The binder covers a largely helical surface of L-2-amino-thiazoline-4-carboxylic acid hydrolase from Syntrophomonadaceae, where nonpolar side chains lie among charged ones. It is an 85-residue minibinder that lays two helices against this target. All structures and binding changes here are computed predictions, not measurements.

Target sequence: MDNRLFMYTLVNKLLLAASETMQPLPDGRTLLERIIEGLSDRVLDQFEKDLYPLGNDPVDWARAWIRLLSRQGFVVEEHYEFEEIGDNIEVRIFNGSCSYREYCRQADREGLLFVCPRMQSIKWIISKNTGPHKVVPRDMIHDHYCVAIIASLLQSKE

Starting binder: QSESEREVEEIIRKFEKKLLRVVQEVFLEFFEFLEDSDDHDDDDDDDDDEEEEQEEQIKFFFFFIDPFFYQVVEVLVVYVEKRSQ

Predicted complex (target, then binder):
């Protein structure tokens, strides 16, 4: 059995269980976001030596995070596209190879609350190192690409 | 203890039950795979690679489950404490 398939089967089922648990709570989405960010922080703690300071450019942190995950076999770096749009970043992820695809699709089919773990972790690494951001979903799970904006919460002149 | 605290404790218990069910389901599938592997009579050429992969899967299974559970509990405990203030 493929080690990565086993790992992702487990992770997807655990995330679905977390969504089911948080669904009835008034702040359930926020709690899911915190869970995902806490898990991302544990990954960073394990591989911190492979992630160097990159200054204050959010897109550099996003690319570095995806490169770190790709070196560890969690993602395919070439399936992630980042486009700067003013102070914001449009993120496009080919979802055919997404490790969390089954979680997102199943939660969507059931009408369950869910948070894209990868978009949230990208937002998390950016916010941790530059300034506050949020995930603004654009087109998730229904096309070949999942698309979201990682939007800066610090207002520019525009 | 308040009604909010009892409600969150029940949510934690329900999540623990769901988590244990997921662990049992995945472990049962993994155990059935291991039994099929044990039915091999003499595959000397790839045993080291297969054993290392199975060991890594077992380590990930136990290494990840506890941190995932504690992360969920911690988030819920912090949530209740904030509401109590």
């Amino acid at each position: 059995m493929d080690n990565r398939l086993f790992m992702y089967t487990l992770v997807n089922k655990l995330l679905l269980a977390a969504s089911e648990t948080m669904q009835p709570l008034p702040d359930g989405r926020t709690l899911l976001e915190r869970i995902i960010e806490g898990l991302s922080d544990r990954v960073l703690d394990q591989f911190e030596k492979d992630l160097y300071p990159l200054g204050n450019d959010p897109v550099d942190w996003a690319r570095a995070w995806i490169r770190l995950l790709s070196r560890q076999g969690f993602v395919v770096e070439e399936h992630y596209e980042f486009e700067e749009i003013g102070d914001n970043i449009e993120v496009r992820i080919f979802n055919g190879s997404c490790s969390y695809r089954e979680y997102c699709r199943q939660a969507d089919r059931e009408g369950l609350l869910f948070v894209c773990p990868r978009m949230q972790s990208i937002k998390w690494i950016i916010s941790k190192n530059t300034g506050p951001h949020k995930v603004v979903p654009r087109d998730m799970i229904h096309d070949h690409y999942c698309v979201a904006i990682i939007a800066s919460l610090l207002q520019s002149k525009e | 203890q308040s009604e909010s605290e009892r409600e969150v404790e029940e949510i934690i218990r329900k999540f623990e039950k769901k988590l244990l069910r997921v662990v049992q389901e995945v472990f049962l599938e993994f155990f059935e795979f291991l039994e099929d592997s044990d039915d091999h009579d003499d595959d000397d050429d790839d045993d080291d690679d297969e054993e290392e992969e199975q060991e890594e899967q077992i380590k990930f299974f136990f290494f990840f489950i506890d941190p995932f559970f504690y992360q969920v509990v911690e988030v819920l405990v912090v949530y209740v404490e904030k509401r109590s203030q």

Every swap is in the binder, and each mutant is compared with the parent sequence, the best design so far.

Is alanine in place of Val23, a first-helix residue with no steady target contact, likely to hurt the interaction? No, predicted binding stays about the same, and the parent sequence is kept. Alanine makes no steady contact either, which probably explains the indifference.

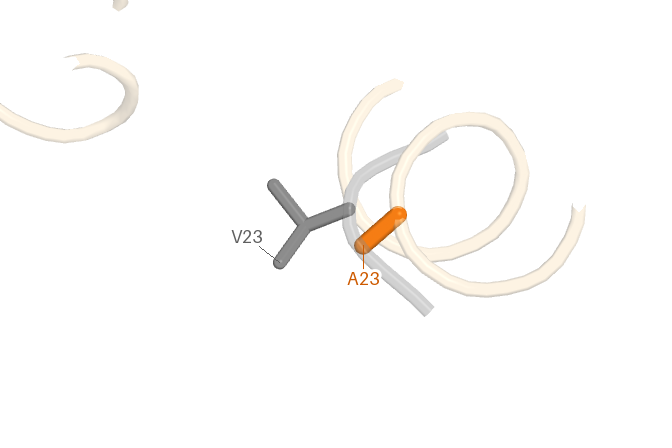
Alanine in place of Val23, with no target residue near enough to draw; close-ups show old side chains in gray, new ones in orange and target residues in blue. Only one of the repeated predictions is pictured each time, with dashes for its possible hydrogen bonds; the text follows the consensus of the predictions, so the two can differ.

In the second helix, Gln57 rests on the target's Asn3 and Phe6, and Leu76 on its Met22. Do arginine in place of Gln57 and phenylalanine in place of Leu76 make a weaker binder? Yes, a weaker one is predicted, and the swaps are dropped. The mutant has no reliable pose, so neither the added charge nor the added bulk can be singled out.

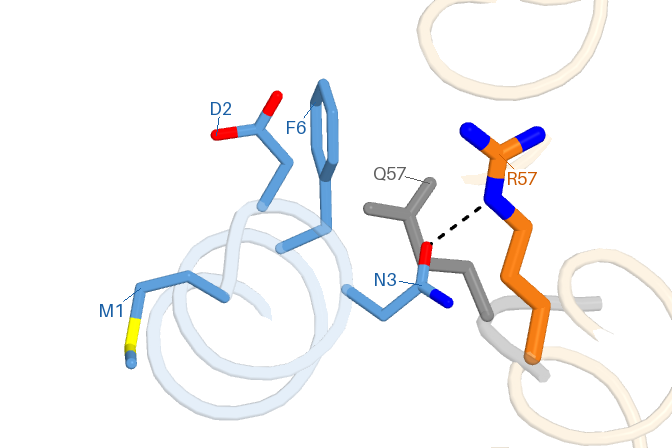
Arginine in place of Gln57, with the target's Met1, Asp2, Asn3 and Phe6.

Is the interaction reinforced by histidine in place of Lys18, which forms a salt bridge from the first helix to the target's Glu20? No, it is likely undermined, and lysine stays. The mutant cannot be placed with confidence. Histidine is shorter and mostly uncharged, so it may suit this acidic spot less well.

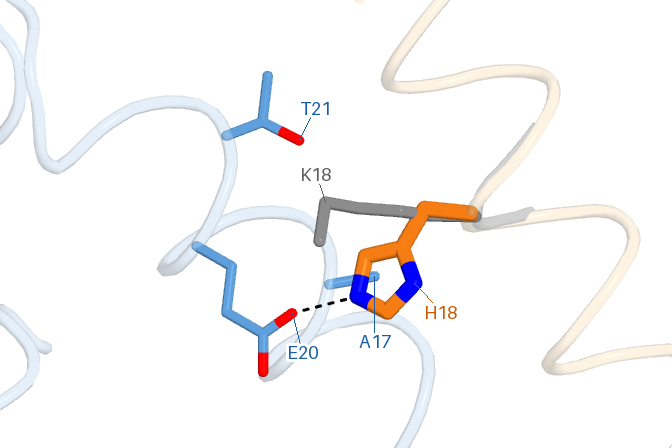
Histidine in place of Lys18, with the target's Ala17, Glu20 and Thr21.

Consider arginine in place of Glu16, phenylalanine in place of Gln57, isoleucine in place of Gln71 and valine in place of Leu76. Glu16 has no steady partner, while Gln57 meets the target's Asn3 and Phe6, Gln71 its Ile35 and Gly38, and Leu76 its Met22. Are these swaps likely to hurt? No, they are predicted to help greatly, and this mutant becomes the parent sequence.

Ile71 keeps glutamine's contacts and adds the target's Leu39 and Arg42. Phe57 lies against the target's Phe6, Val76 only grazes its Met22, and Arg16 has no steady contact. Trading polar amides for nonpolar groups plausibly suits these greasy patches, but no single swap can take the credit.

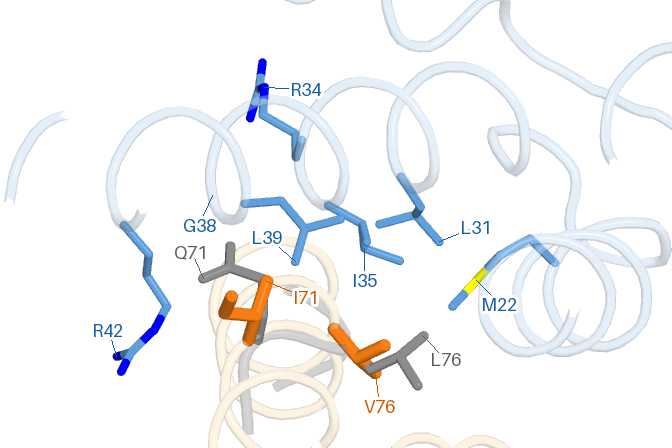
Isoleucine in place of Gln71 and valine in place of Leu76, with target residues including Met22, Ile35, Gly38, Leu39 and Arg42.

Phe68, in the second helix, sits against the target's Leu14, Leu15 and Leu39. Does glycine in place of Phe68 make a weaker binder? Yes, far weaker by prediction, so the swap is discarded. No dependable pose emerges. Glycine probably leaves the leucine cluster uncovered and may also loosen the helix.

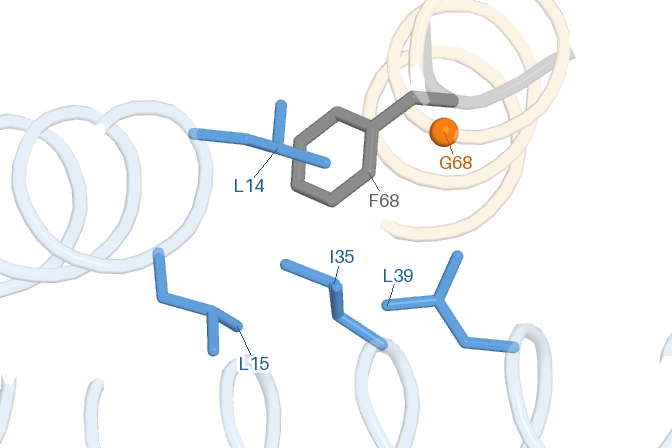
Glycine in place of Phe68, with the target's Leu14, Leu15, Ile35 and Leu39.

Take glutamine in place of Glu35, arginine in place of Phe61, histidine in place of Phe68 and valine in place of Ile71. Glu35 has no steady contact, Phe61 touches the target's Leu10, Phe68 its leucine cluster, and Ile71 its Ile35, Gly38, Leu39 and Arg42. Is the interaction reinforced? No, it is likely undermined severely, and the parent sequence stands. The pose is uncertain. Polar groups facing leucines are a plausible cause, though the swaps cannot be separated.

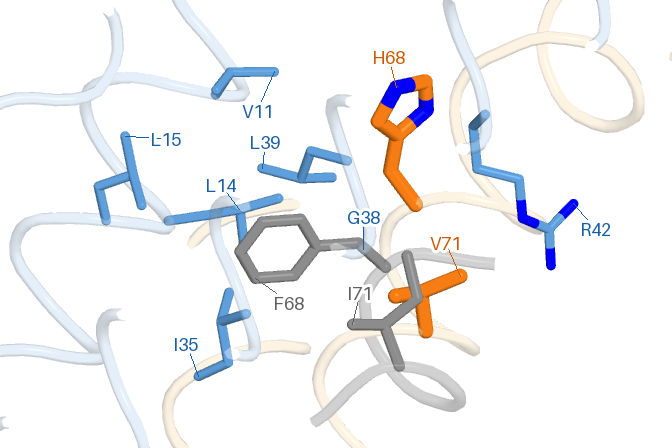
Valine in place of Ile71 and histidine in place of Phe68, with target residues including Leu14, Leu15, Ile35 and Leu39.

Phe68 and Ile71 cover that same patch, Val72 touches the target's Ile35, and Tyr79 lies on its Leu31 and hydrogen-bonds to its Asp27. Are glutamine in place of Phe68, phenylalanine in place of Ile71, isoleucine in place of Val72 and isoleucine in place of Tyr79 likely to hurt? Yes, the predicted loss is large, and none is kept. There is no trustworthy pose to inspect. Losing Phe68 is again a suspect, although Ile79 also cannot make tyrosine's hydrogen bond.

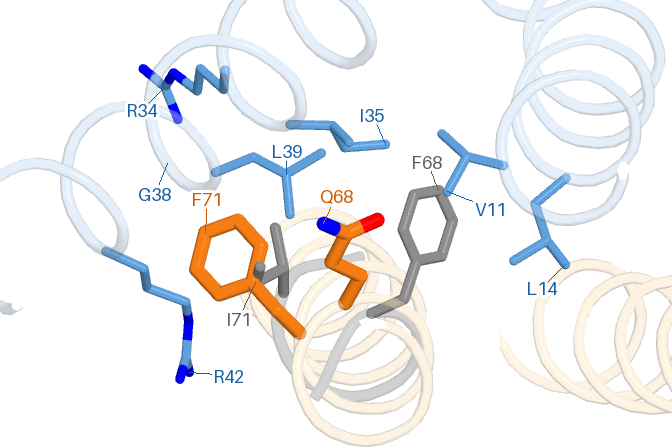
Phenylalanine in place of Ile71 and glutamine in place of Phe68, with target residues including Leu14, Ile35, Leu39 and Arg42.

Lys18 lies along the target's Ala17 and pairs with its Glu20, while Val72 meets its Ile35. Do tyrosine in place of Lys18 and asparagine in place of Val72 make a weaker binder? Yes, a much weaker one is expected, and both are dropped. With no convincing pose, either the lost positive charge or a polar amide beside isoleucine could be responsible.

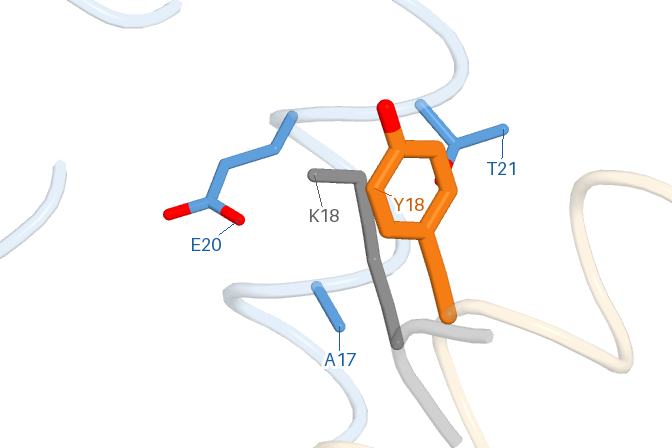
Tyrosine in place of Lys18, with the target's Ala17, Glu20 and Thr21.

Glu29 only brushes the target's Phe6, Thr9 and Lys13, and Phe57 rests on its Phe6. Is the interaction reinforced by glutamine in place of Glu29 and leucine in place of Phe57? No, it is likely left as is, and so is the parent sequence. Gln29 remains peripheral, and Leu57 touches the target's Asn3 instead. An aromatic ring seems dispensable at position 57.

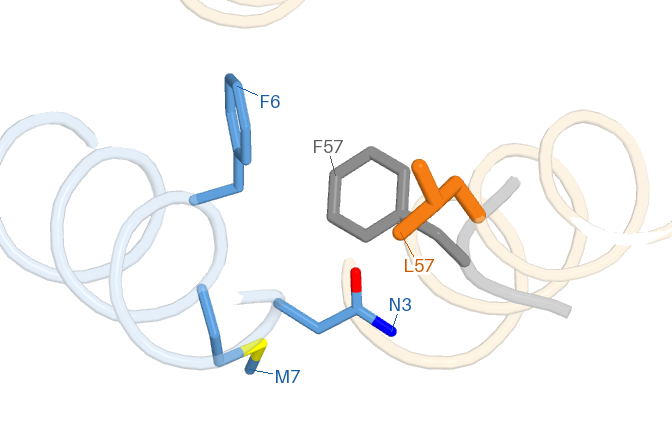
Leucine in place of Phe57, with the target's Asn3, Phe6 and Met7.

Are aspartate in place of Phe33, which touches the target's Phe6, and arginine in place of Ile71, which spans its Ile35, Gly38, Leu39 and Arg42, likely to hurt? No, the interaction probably stays the same, and the swaps are not adopted. Asp33 has no steady contact. Arg71 still lies on the target's Ile35 and Gly38 and hydrogen-bonds to the backbone of its Arg34. Arginine's long carbon stem may stand in for isoleucine.

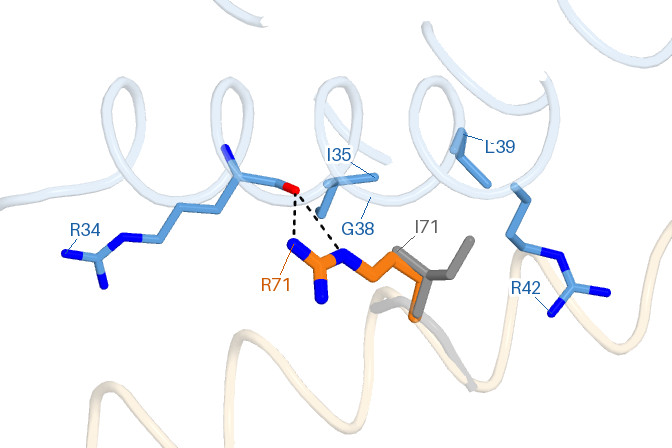
Arginine in place of Ile71, with the target's Arg34, Ile35, Gly38, Leu39 and Arg42.

Now take tyrosine in place of Phe15, tryptophan in place of Leu19, glycine in place of Phe60 and tryptophan in place of Phe64. Phe15 covers the target's Ala17, Ala18 and Thr21, Leu19 its Leu14, Phe60 its Met7, and Phe64 its Met7, Leu10, Val11 and Leu14. Is this a weaker binder? Not weaker, just equivalent in the prediction, so the parent sequence remains.

Tyr15 adds a hydrogen bond to the backbone of the target's Leu14, a residue Trp19 also touches. Gly60 hardly reaches the target's Met7, while Trp64 meets its Met7, Val11, Leu39 and Val43. Gains and losses may cancel.

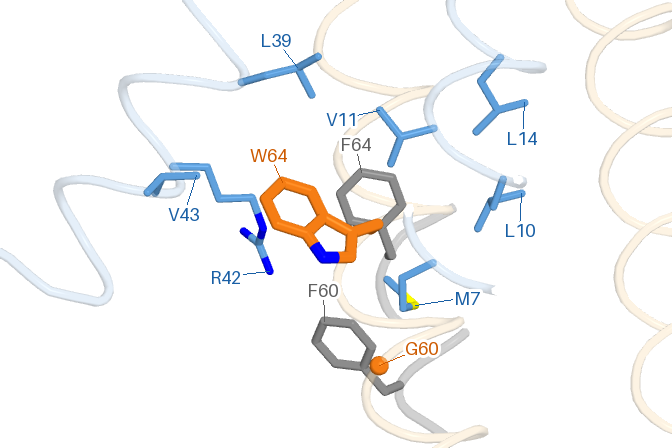
Tryptophan in place of Phe64 and glycine in place of Phe60, with target residues including Met7, Val11, Leu39 and Val43.

Is the interaction reinforced by glutamate in place of Lys14, which grazes the target's Thr21, and leucine in place of Phe61, which touches its Leu10? Yes, it is likely reinforced, and this becomes the parent sequence. Both new residues keep the old contacts, so these do not explain the gain. Elsewhere, the binder's Phe60 reaches the target's Phe6 and Phe68 its Ala18. The binder's Lys18 loses its salt bridge, suggesting that the ion pair itself is not essential.

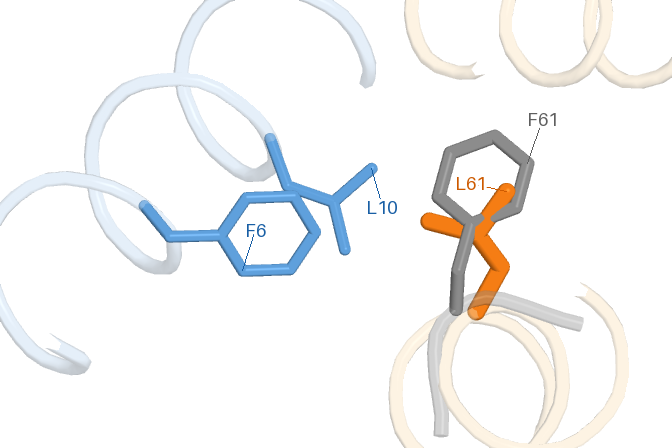
Leucine in place of Phe61, with the old binder laid onto the new pose beside the target's Phe6 and Leu10.

Phe64 now lies on the target's Met7 and Leu10, and Ile65 on its Leu14. Are glutamate in place of Phe64 and alanine in place of Ile65 likely to hurt? Yes, predicted binding falls sharply, and the pair is rejected. Glu64 only skims the target's Leu10, and Ala65 its Leu10 and Leu14, so this nonpolar stretch probably loses too much cover.

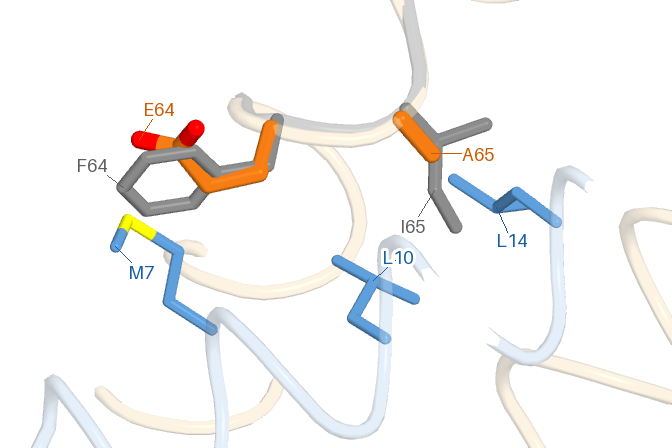
Glutamate in place of Phe64 and alanine in place of Ile65, with the target's Met7, Leu10 and Leu14.

Does glutamate in place of Phe64 alone, at the same site beside the target's Met7 and Leu10, make a weaker binder? Not weaker, just about equal by prediction, and Phe64 is retained. Glu64 still touches the target's Met7. The previous loss therefore seems to stem from shrinking Ile65, or from changing both neighbors together.

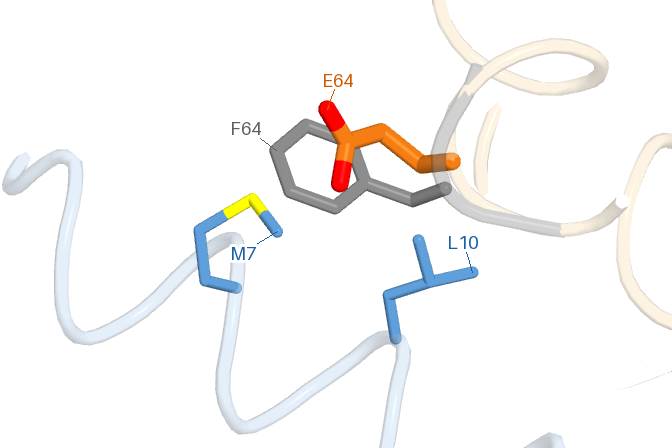
Glutamate in place of Phe64, with the target's Met7 and Leu10.

Is the interaction reinforced by methionine in place of Pro67, which touches the target's Arg42 from the second helix? Yes, it is predicted to strengthen, giving a new parent sequence. Met67 also lies against the target's Arg42. Methionine can follow arginine's carbon stem, and removing proline restores a backbone hydrogen-bond donor, which may steady the helix.

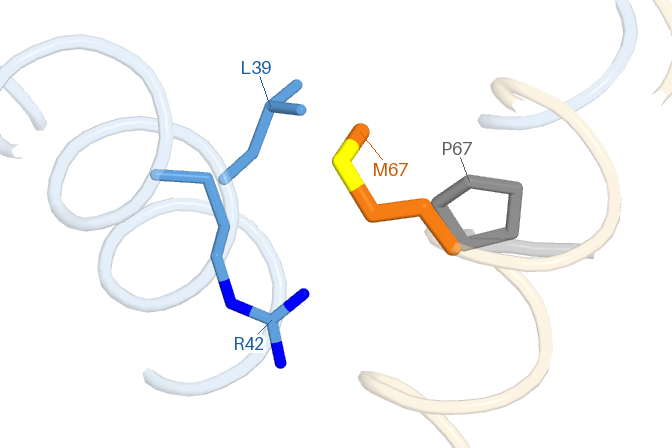
Methionine in place of Pro67, with the target's Leu39 and Arg42.

Consider alanine in place of Ile11, isoleucine in place of Val22, glutamate in place of Met67 and serine in place of Val73. Ile11 touches the target's Leu25, Val22 its Lys13 and Leu14, and Met67 its Arg42, while Val73 has no steady partner. Are these likely to hurt? Yes, binding is predicted to weaken, and the swaps are dropped.

Ala11 and Ile22 keep their partners, Ser73 has none, and Glu67 forms a salt bridge with the target's Arg42. However, the binder's Phe68 slips off the target's Ala18 and Ile35. The new ion pair may not repay the lost packing, though no one swap can be blamed.

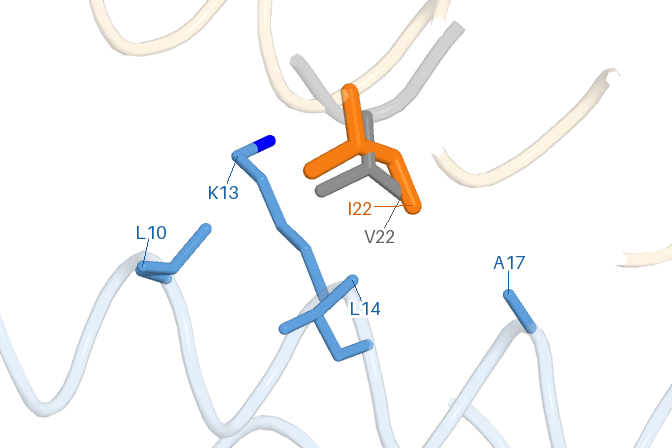
Isoleucine in place of Val22, with the target's Leu10, Lys13, Leu14 and Ala17.

The best design overall carries Glu14, Arg16, Phe57, Leu61, Met67, Ile71 and Val76. It is predicted to bind far better than the starting binder, with a confidently modelled interface.

Final binder: QSESEREVEEIIREFRKKLLRVVQEVFLEFFEFLEDSDDHDDDDDDDDDEEEEQEEFIKFLFFFIDMFFYIVVEVVVVYVEKRSQ

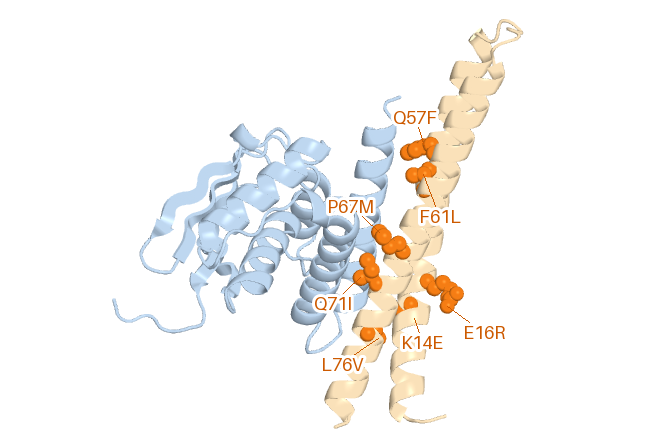
The whole final complex, with the target in pale blue, the binder in pale orange and side chains that differ from the start as orange spheres.

The predictions favor a binder that covers the target's nonpolar face, above all with phenylalanine at position 68 against the target's Leu14, Leu15, Ala18 and Ile35. Around it, they favor substantial nonpolar cover from positions 64 and 65, methionine over proline at 67, and a side chain with enough hydrocarbon at 71, whether isoleucine or arginine. Phenylalanine or leucine serves at 57. Lysine is preferred at 18, near the target's Glu20. Val72 on the target's Ile35 and Tyr79 beside its Asp27 belong to the favored design, though neither is varied alone.

The predictions argue against glycine at 68 and, less directly, polar residues there. They also disfavor histidine at 18 and stripping positions 64 and 65 together. An extra hydrogen bond or salt bridge does not by itself promise stronger predicted binding.